Swapping side chains on a minibinder against a Vibrio lipoprotein

Target, an ABC-type transport auxiliary lipoprotein component domain-containing protein from Vibrio: MRKLFISLVMSVGLLGCATPTDGTNSYLLPESTMNKPIFKVKTRVELPDYLDTIGIAYRKSENELVSARKHVWAENLEGLLEERINSSNAKESADKELTITFEQFNGSYTGNAEVKGTWVLMGKGDTEISRSTFDIKVPLKADGYEALVQALGEGLDEALLYIQTEVR

Starting binder, 73 residues: SEGVPGESDEQYEARKALKRRRNFYAYLMNELELAQEDAVRLEKLAPTDPVAAIQYPQTLLYIETLEEQIAAV

The target site took in the stretch from Lys42 to Arg44, the loop residues Asp52, Ile54, Arg69, Lys70, Glu75 and Asn76, and the helical residues Glu78 and Glu82. All structures and binding outcomes here were computed, not measured. Each mutant was made from the best design so far and compared with it, and its swaps were kept only if it came out ahead.

The first mutant combined D38N in the binder's first helix with T59I in its second. The starting binder had no reliable placement on the target, so neither old residue had contacts to speak of. The prediction stayed about level, and the placement remained uncertain.

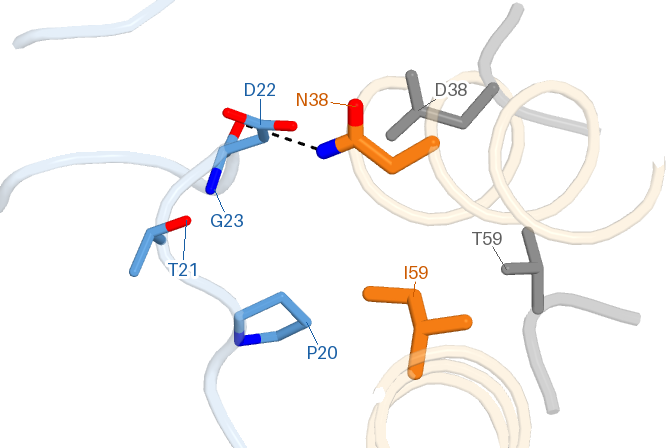
D38N and T59I with target residues Pro20 to Gly23; in the close-ups, old side chains are gray, new ones orange and target residues blue. Here and below, any dashes link polar atoms that lie close in one sampled model; only those that persist from model to model count as bonds in the text.

K16E and E31Q changed two charged residues in the first helix, neither with a known partner. This mutant came out behind in the prediction. It still lacked a dependable binding mode, so contacts could not explain why.

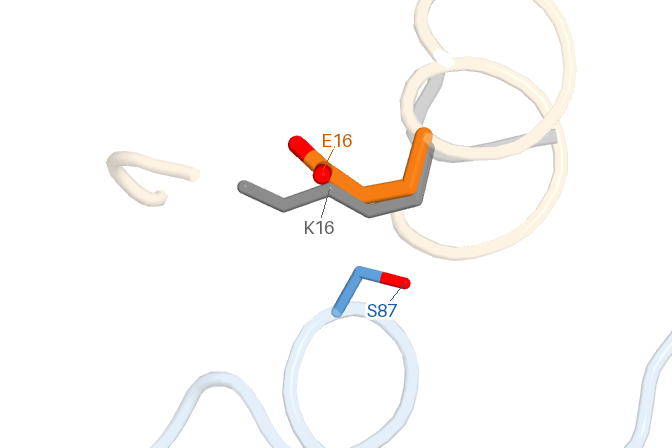
K16E near target Ser87, with the old binder overlaid on the new pose.

Y12W enlarged an aromatic residue early in the first helix, again with no established contacts. It was predicted to impair binding, and the model remained too uncertain to suggest a reason.

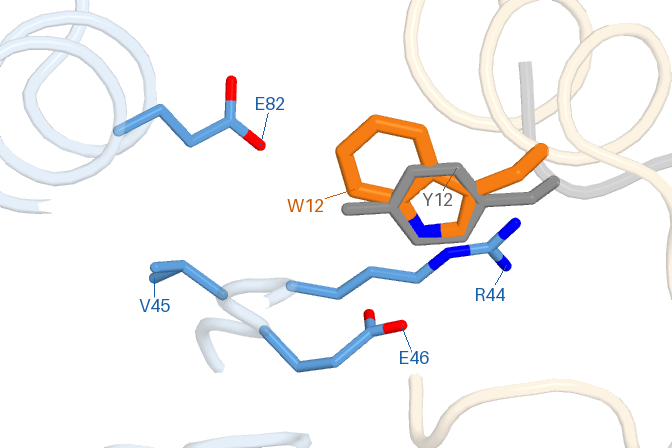
Y12W with target Arg44, Val45, Glu46 and Glu82.

N23W replaced a small polar residue, also without a known partner, midway along that helix. Predicted binding improved greatly, and the swap was kept. The binder now had a credible pose, with Trp23 lying against target Ile54, Glu75 and Asn76. The broad indole ring probably supplied an anchor, covering a hydrophobic side chain and its neighbors as asparagine could not.

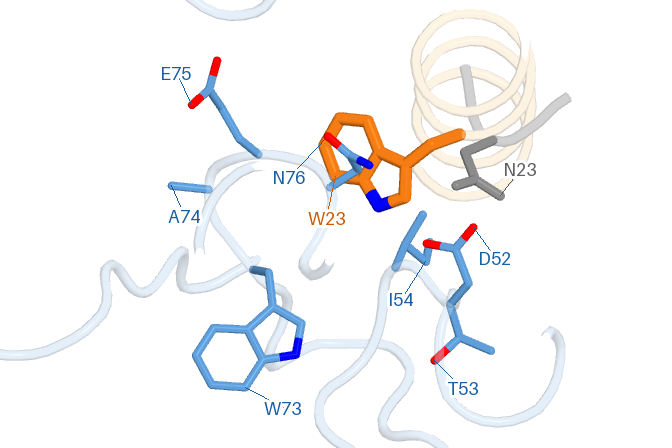
N23W with target Asp52 to Ile54 and Trp73 to Asn76.

Next came E7W with Y12Q. Glu7, in the binder's opening loop, made a salt bridge and a backbone hydrogen bond with target Arg44, though it sat near the like-charged Glu46. Tyr12 rested on Arg44 and hydrogen-bonded to Glu82 and the Val45 backbone. The pair came out behind in the prediction. The binder shifted, Trp7 only grazed Arg44, and Gln12 touched Arg44 while bonding to Lys42. Losing the salt bridge, the aromatic ring or both may have loosened this end.

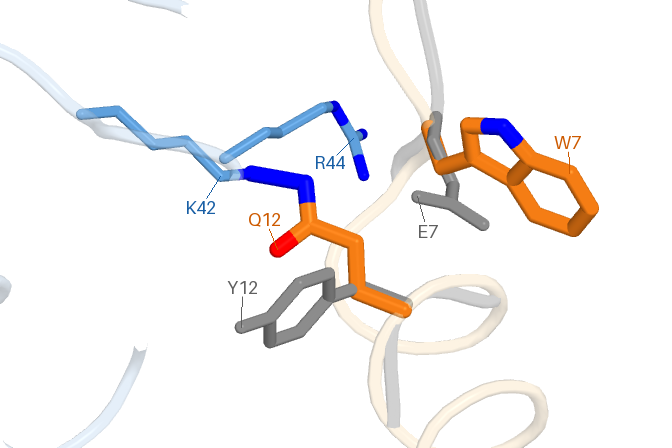
Y12Q and E7W with target Lys42 and Arg44, the old binder overlaid on the new pose.

A17M and L34V altered two first-helix residues, of which only Leu34 had a partner, target Lys70. Predicted binding hardly moved. Met17 found nothing to hold, while Val34 kept Lys70 and also met Gly23 and Thr24, suggesting that either aliphatic side chain could serve there.

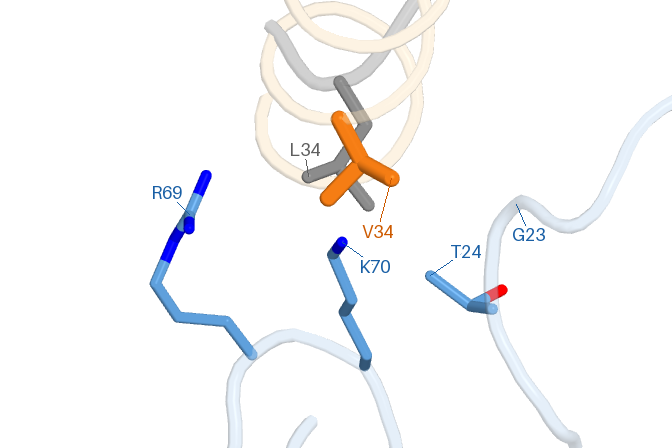
L34V with target Gly23, Thr24, Arg69 and Lys70.

Y12L and R21L removed the tyrosine that engaged target Arg44, Val45 and Glu82, along with an arginine that had no lasting contact. The mutant was predicted to impair binding. Neither leucine engaged the target, the pose moved, and the backbone bonds from binder Glu7 and Ser8 to Arg44 disappeared. Position 12 was the likelier culprit, since leucine has neither a flat ring nor a hydroxyl, but the swaps were not separated.

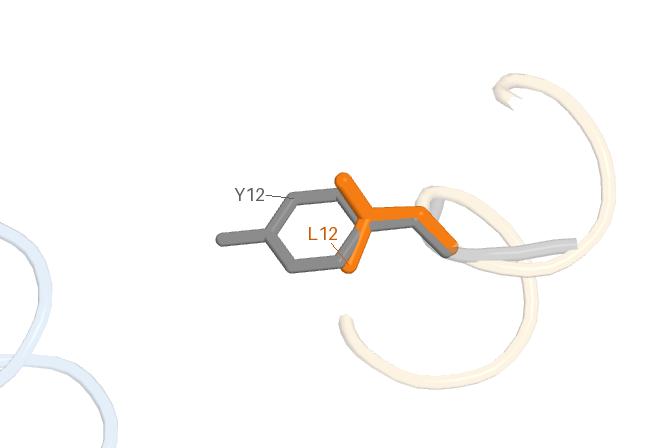
Y12L with the old binder overlaid on the new pose and no target residue near enough to draw.

R20H and Y27W flanked Trp23 along the helix. Arg20 had leaned on target Asn76, and Tyr27 on Ile6 and Val72. This pair came out ahead in the prediction and was carried forward. In the shifted pose, His20 lay against Glu75 and hydrogen-bonded to it, Trp27 covered Ile54, and binder Arg15 paired with Glu78 and Glu82. A better-fitting row of rings may have helped, though neither swap could be credited alone.

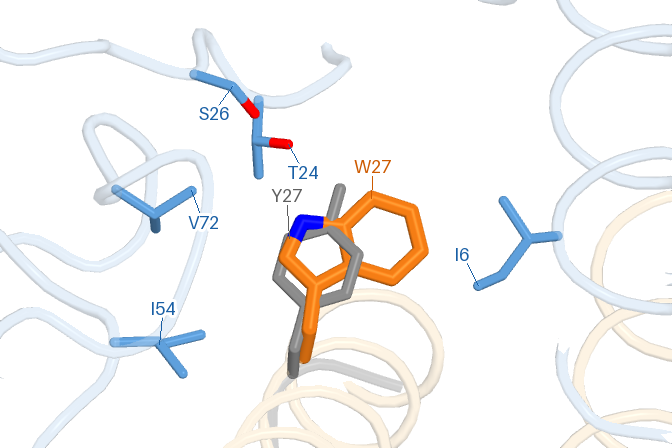
Y27W with target Ile6, Thr24, Ser26, Ile54 and Val72.

Y12W was then tried with Y62R. By now Tyr12 only brushed target Glu82, and Tyr62, in the second helix, had no persistent contact. The combination was predicted to improve binding and became the best design so far. The pose moved again, with Trp12 settling against target Lys42, Thr43, Arg44 and Glu82 and Arg62 bonding to the Asp22 backbone. The binder's opening loop also docked, Gly3 on target Gly125 and Pro5 on Glu97 and Met122. Tryptophan can lie well along lysine and arginine side chains, but its earlier setback suggested that it first needed the helix held in place.

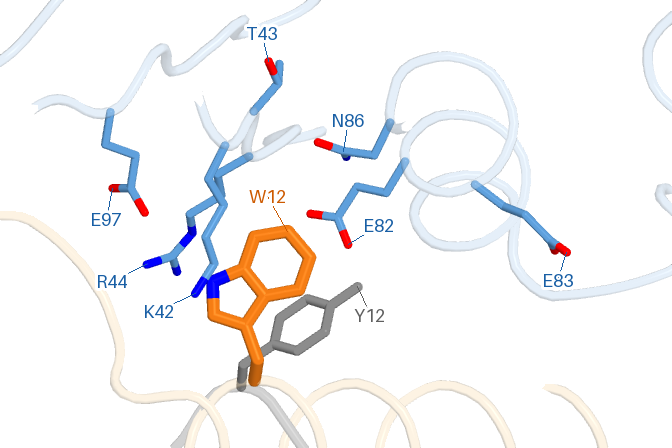
Y12W with target Lys42 to Arg44, Glu82, Glu83, Asn86 and Glu97.

L61V shortened a second-helix residue that touched target Leu15. The prediction was essentially unchanged. Val61 lost that contact and the opening loop lost some of its own, so the Leu15 contact seemed dispensable.

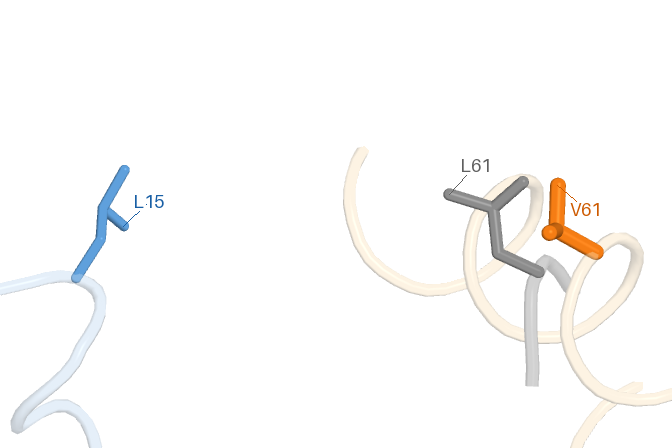
L61V with target Leu15.

H20R and W27Y restored the original residues in place of the histidine on target Glu75 and the tryptophan on Ile54. The mutant came out far behind in the prediction. Arg20 paired with Glu82 instead, Tyr27 moved to Val72, and the shifted binder lost loop contacts at Gly3 and Pro5. His20 and Trp27, as a pair, probably set the alignment on which those distant contacts depended.

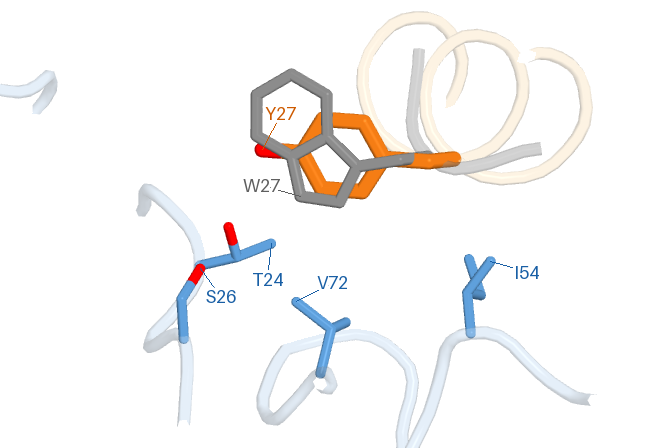
W27Y with target Thr24, Ser26, Ile54 and Val72.

K19E and E33D changed two charged contacts on the first helix. Lys19 formed salt bridges with target Asp52 and Glu78, and Glu33 formed one with Arg69. Predicted binding was severely impaired, and no trustworthy pose remained. A glutamate between two target acids would be expected to repel them, making K19E the main suspect, although the shorter Asp33 might also have fallen short of Arg69.

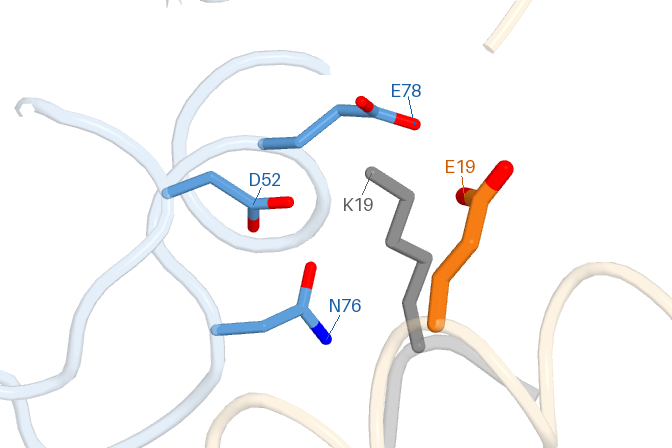
K19E with target Asp52, Asn76 and Glu78, the mutant overlaid on the earlier design's pose.

P5Y replaced the loop proline nestled among target Asp95, Lys96, Glu97, Met122 and Gly123. It made little difference to the prediction. Tyr5 kept Glu97 and Met122, while the pose shifted and binder Gly3 lost its backbone bond. The loop's exact fit was apparently not critical.

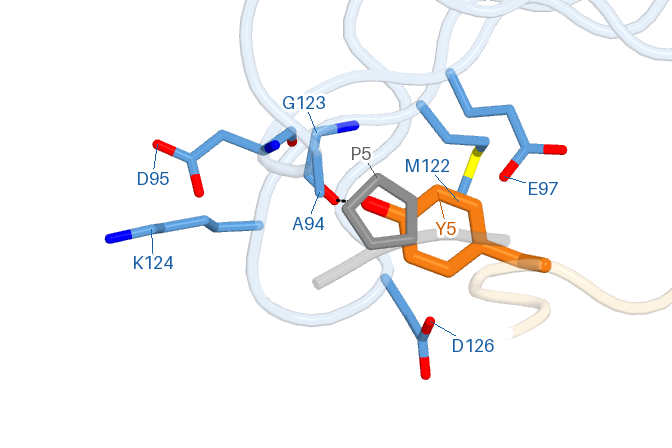
P5Y with target Ala94, Asp95, Glu97, Met122 to Lys124 and Asp126, the old binder overlaid on the new pose.

D9E and L61K changed the aspartate paired with target Lys42 and the leucine beside target Leu15. The mutant finished roughly even in the prediction. Neither new residue held a contact, which suggested that both old interactions were peripheral.

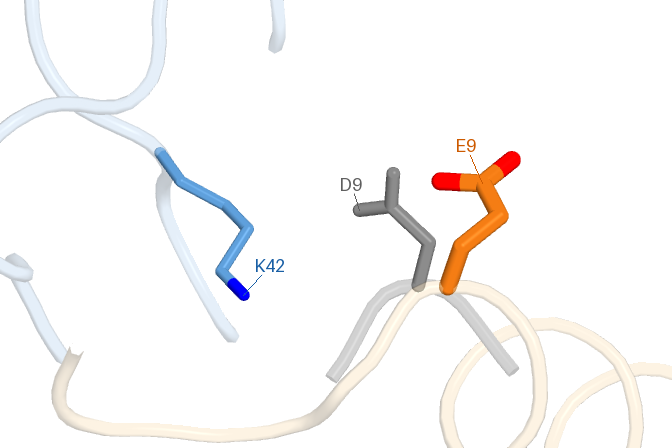
D9E with target Lys42.

R15E came with Q58M. Arg15 bridged target Glu78 and Glu82, though close to the positive Arg44, while Gln58 had no regular partner. These swaps were predicted to impair binding. Glu15 paired with Arg44, Met58 stayed free, and the binder shifted, losing some loop contacts. Pairing with Arg44 probably did not make up for abandoning the acidic helix, though Q58M was not tested separately.

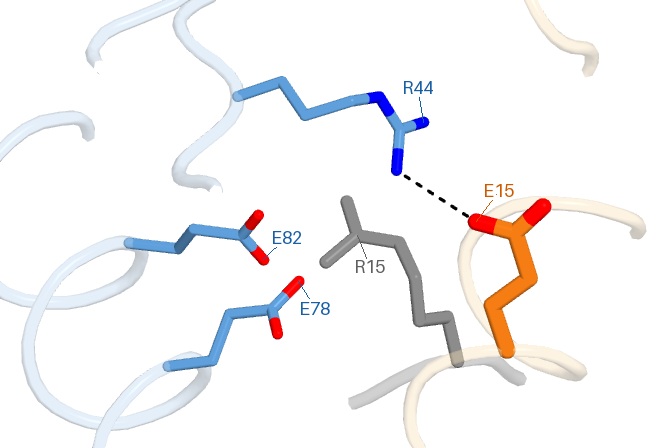
R15E with target Arg44, Glu78 and Glu82.

R62A removed the side chain that hydrogen-bonded to the target's Asp22 backbone. Predicted binding held about steady. Ala62 made no lasting contact, while binder Trp23 regained a bond to the Trp73 backbone. With the arginine dispensable, Trp12 looked the likelier source of the gain when those two arrived together.

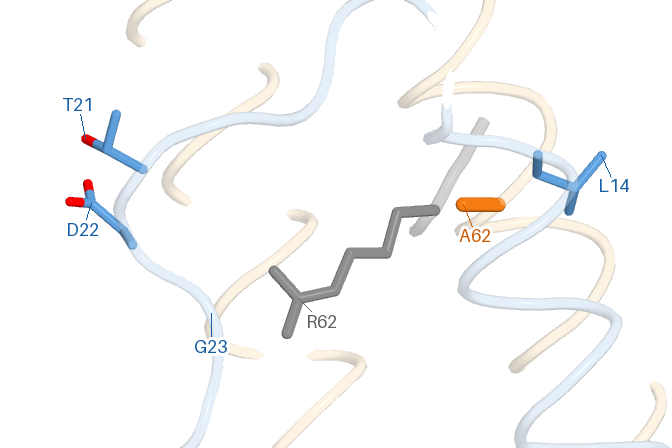
R62A with target Leu14 and Thr21 to Gly23.

R22K and D38E were conservative first-helix swaps, with Arg22 just skimming target Asp52 and Asp38 free of steady contacts. The prediction showed no real change. Neither replacement engaged the target, as might be expected outside the main interface.

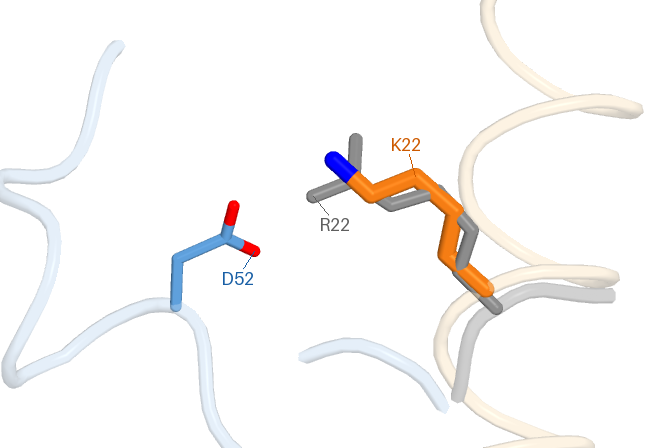
R22K with target Asp52.

The best design overall carried Y12W, R20H, N23W, Y27W and Y62R. It came out far ahead of the start in the prediction, with a confidently modelled interface.

Final binder: SEGVPGESDEQWEARKALKHRRWFYAWLMNELELAQEDAVRLEKLAPTDPVAAIQYPQTLLRIETLEEQIAAV

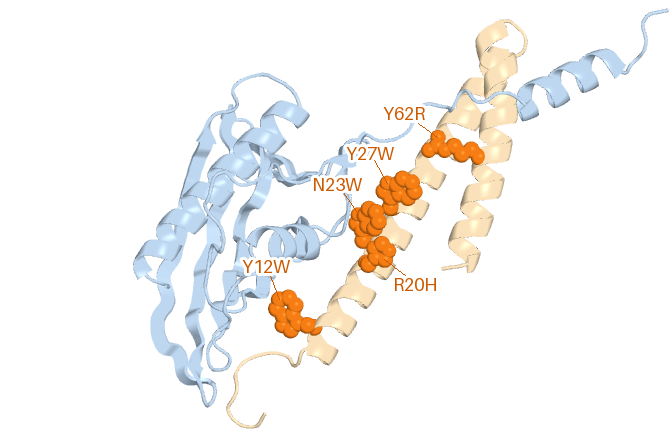
The final complex, with the target pale blue, the binder pale orange and side chains that differ from the start as orange spheres.

For this target, the predictions favored an interface carried by one face of the binder's first helix. Tryptophan at 23, against target Ile54 and Ala74 to Asn76, gave the clearest single gain. His20 on Glu75 and Trp27 on Ile54 were favored as a pair. Once those were present, position 12 suited a large ring against target Lys42 to Arg44 and Glu82.

Around the rings, the predictions favored matching charges: positive side chains at binder positions 15 and 19 facing target Asp52, Glu78 and Glu82, and probably glutamate at 33 reaching Arg69. Binder positions 5, 9, 22, 38, 61 and 62 tolerated the swaps tried. The changes to avoid, each inferred from a paired swap, were acids at 15 or 19, nonaromatic residues at 12, and a return to Arg20 with Tyr27.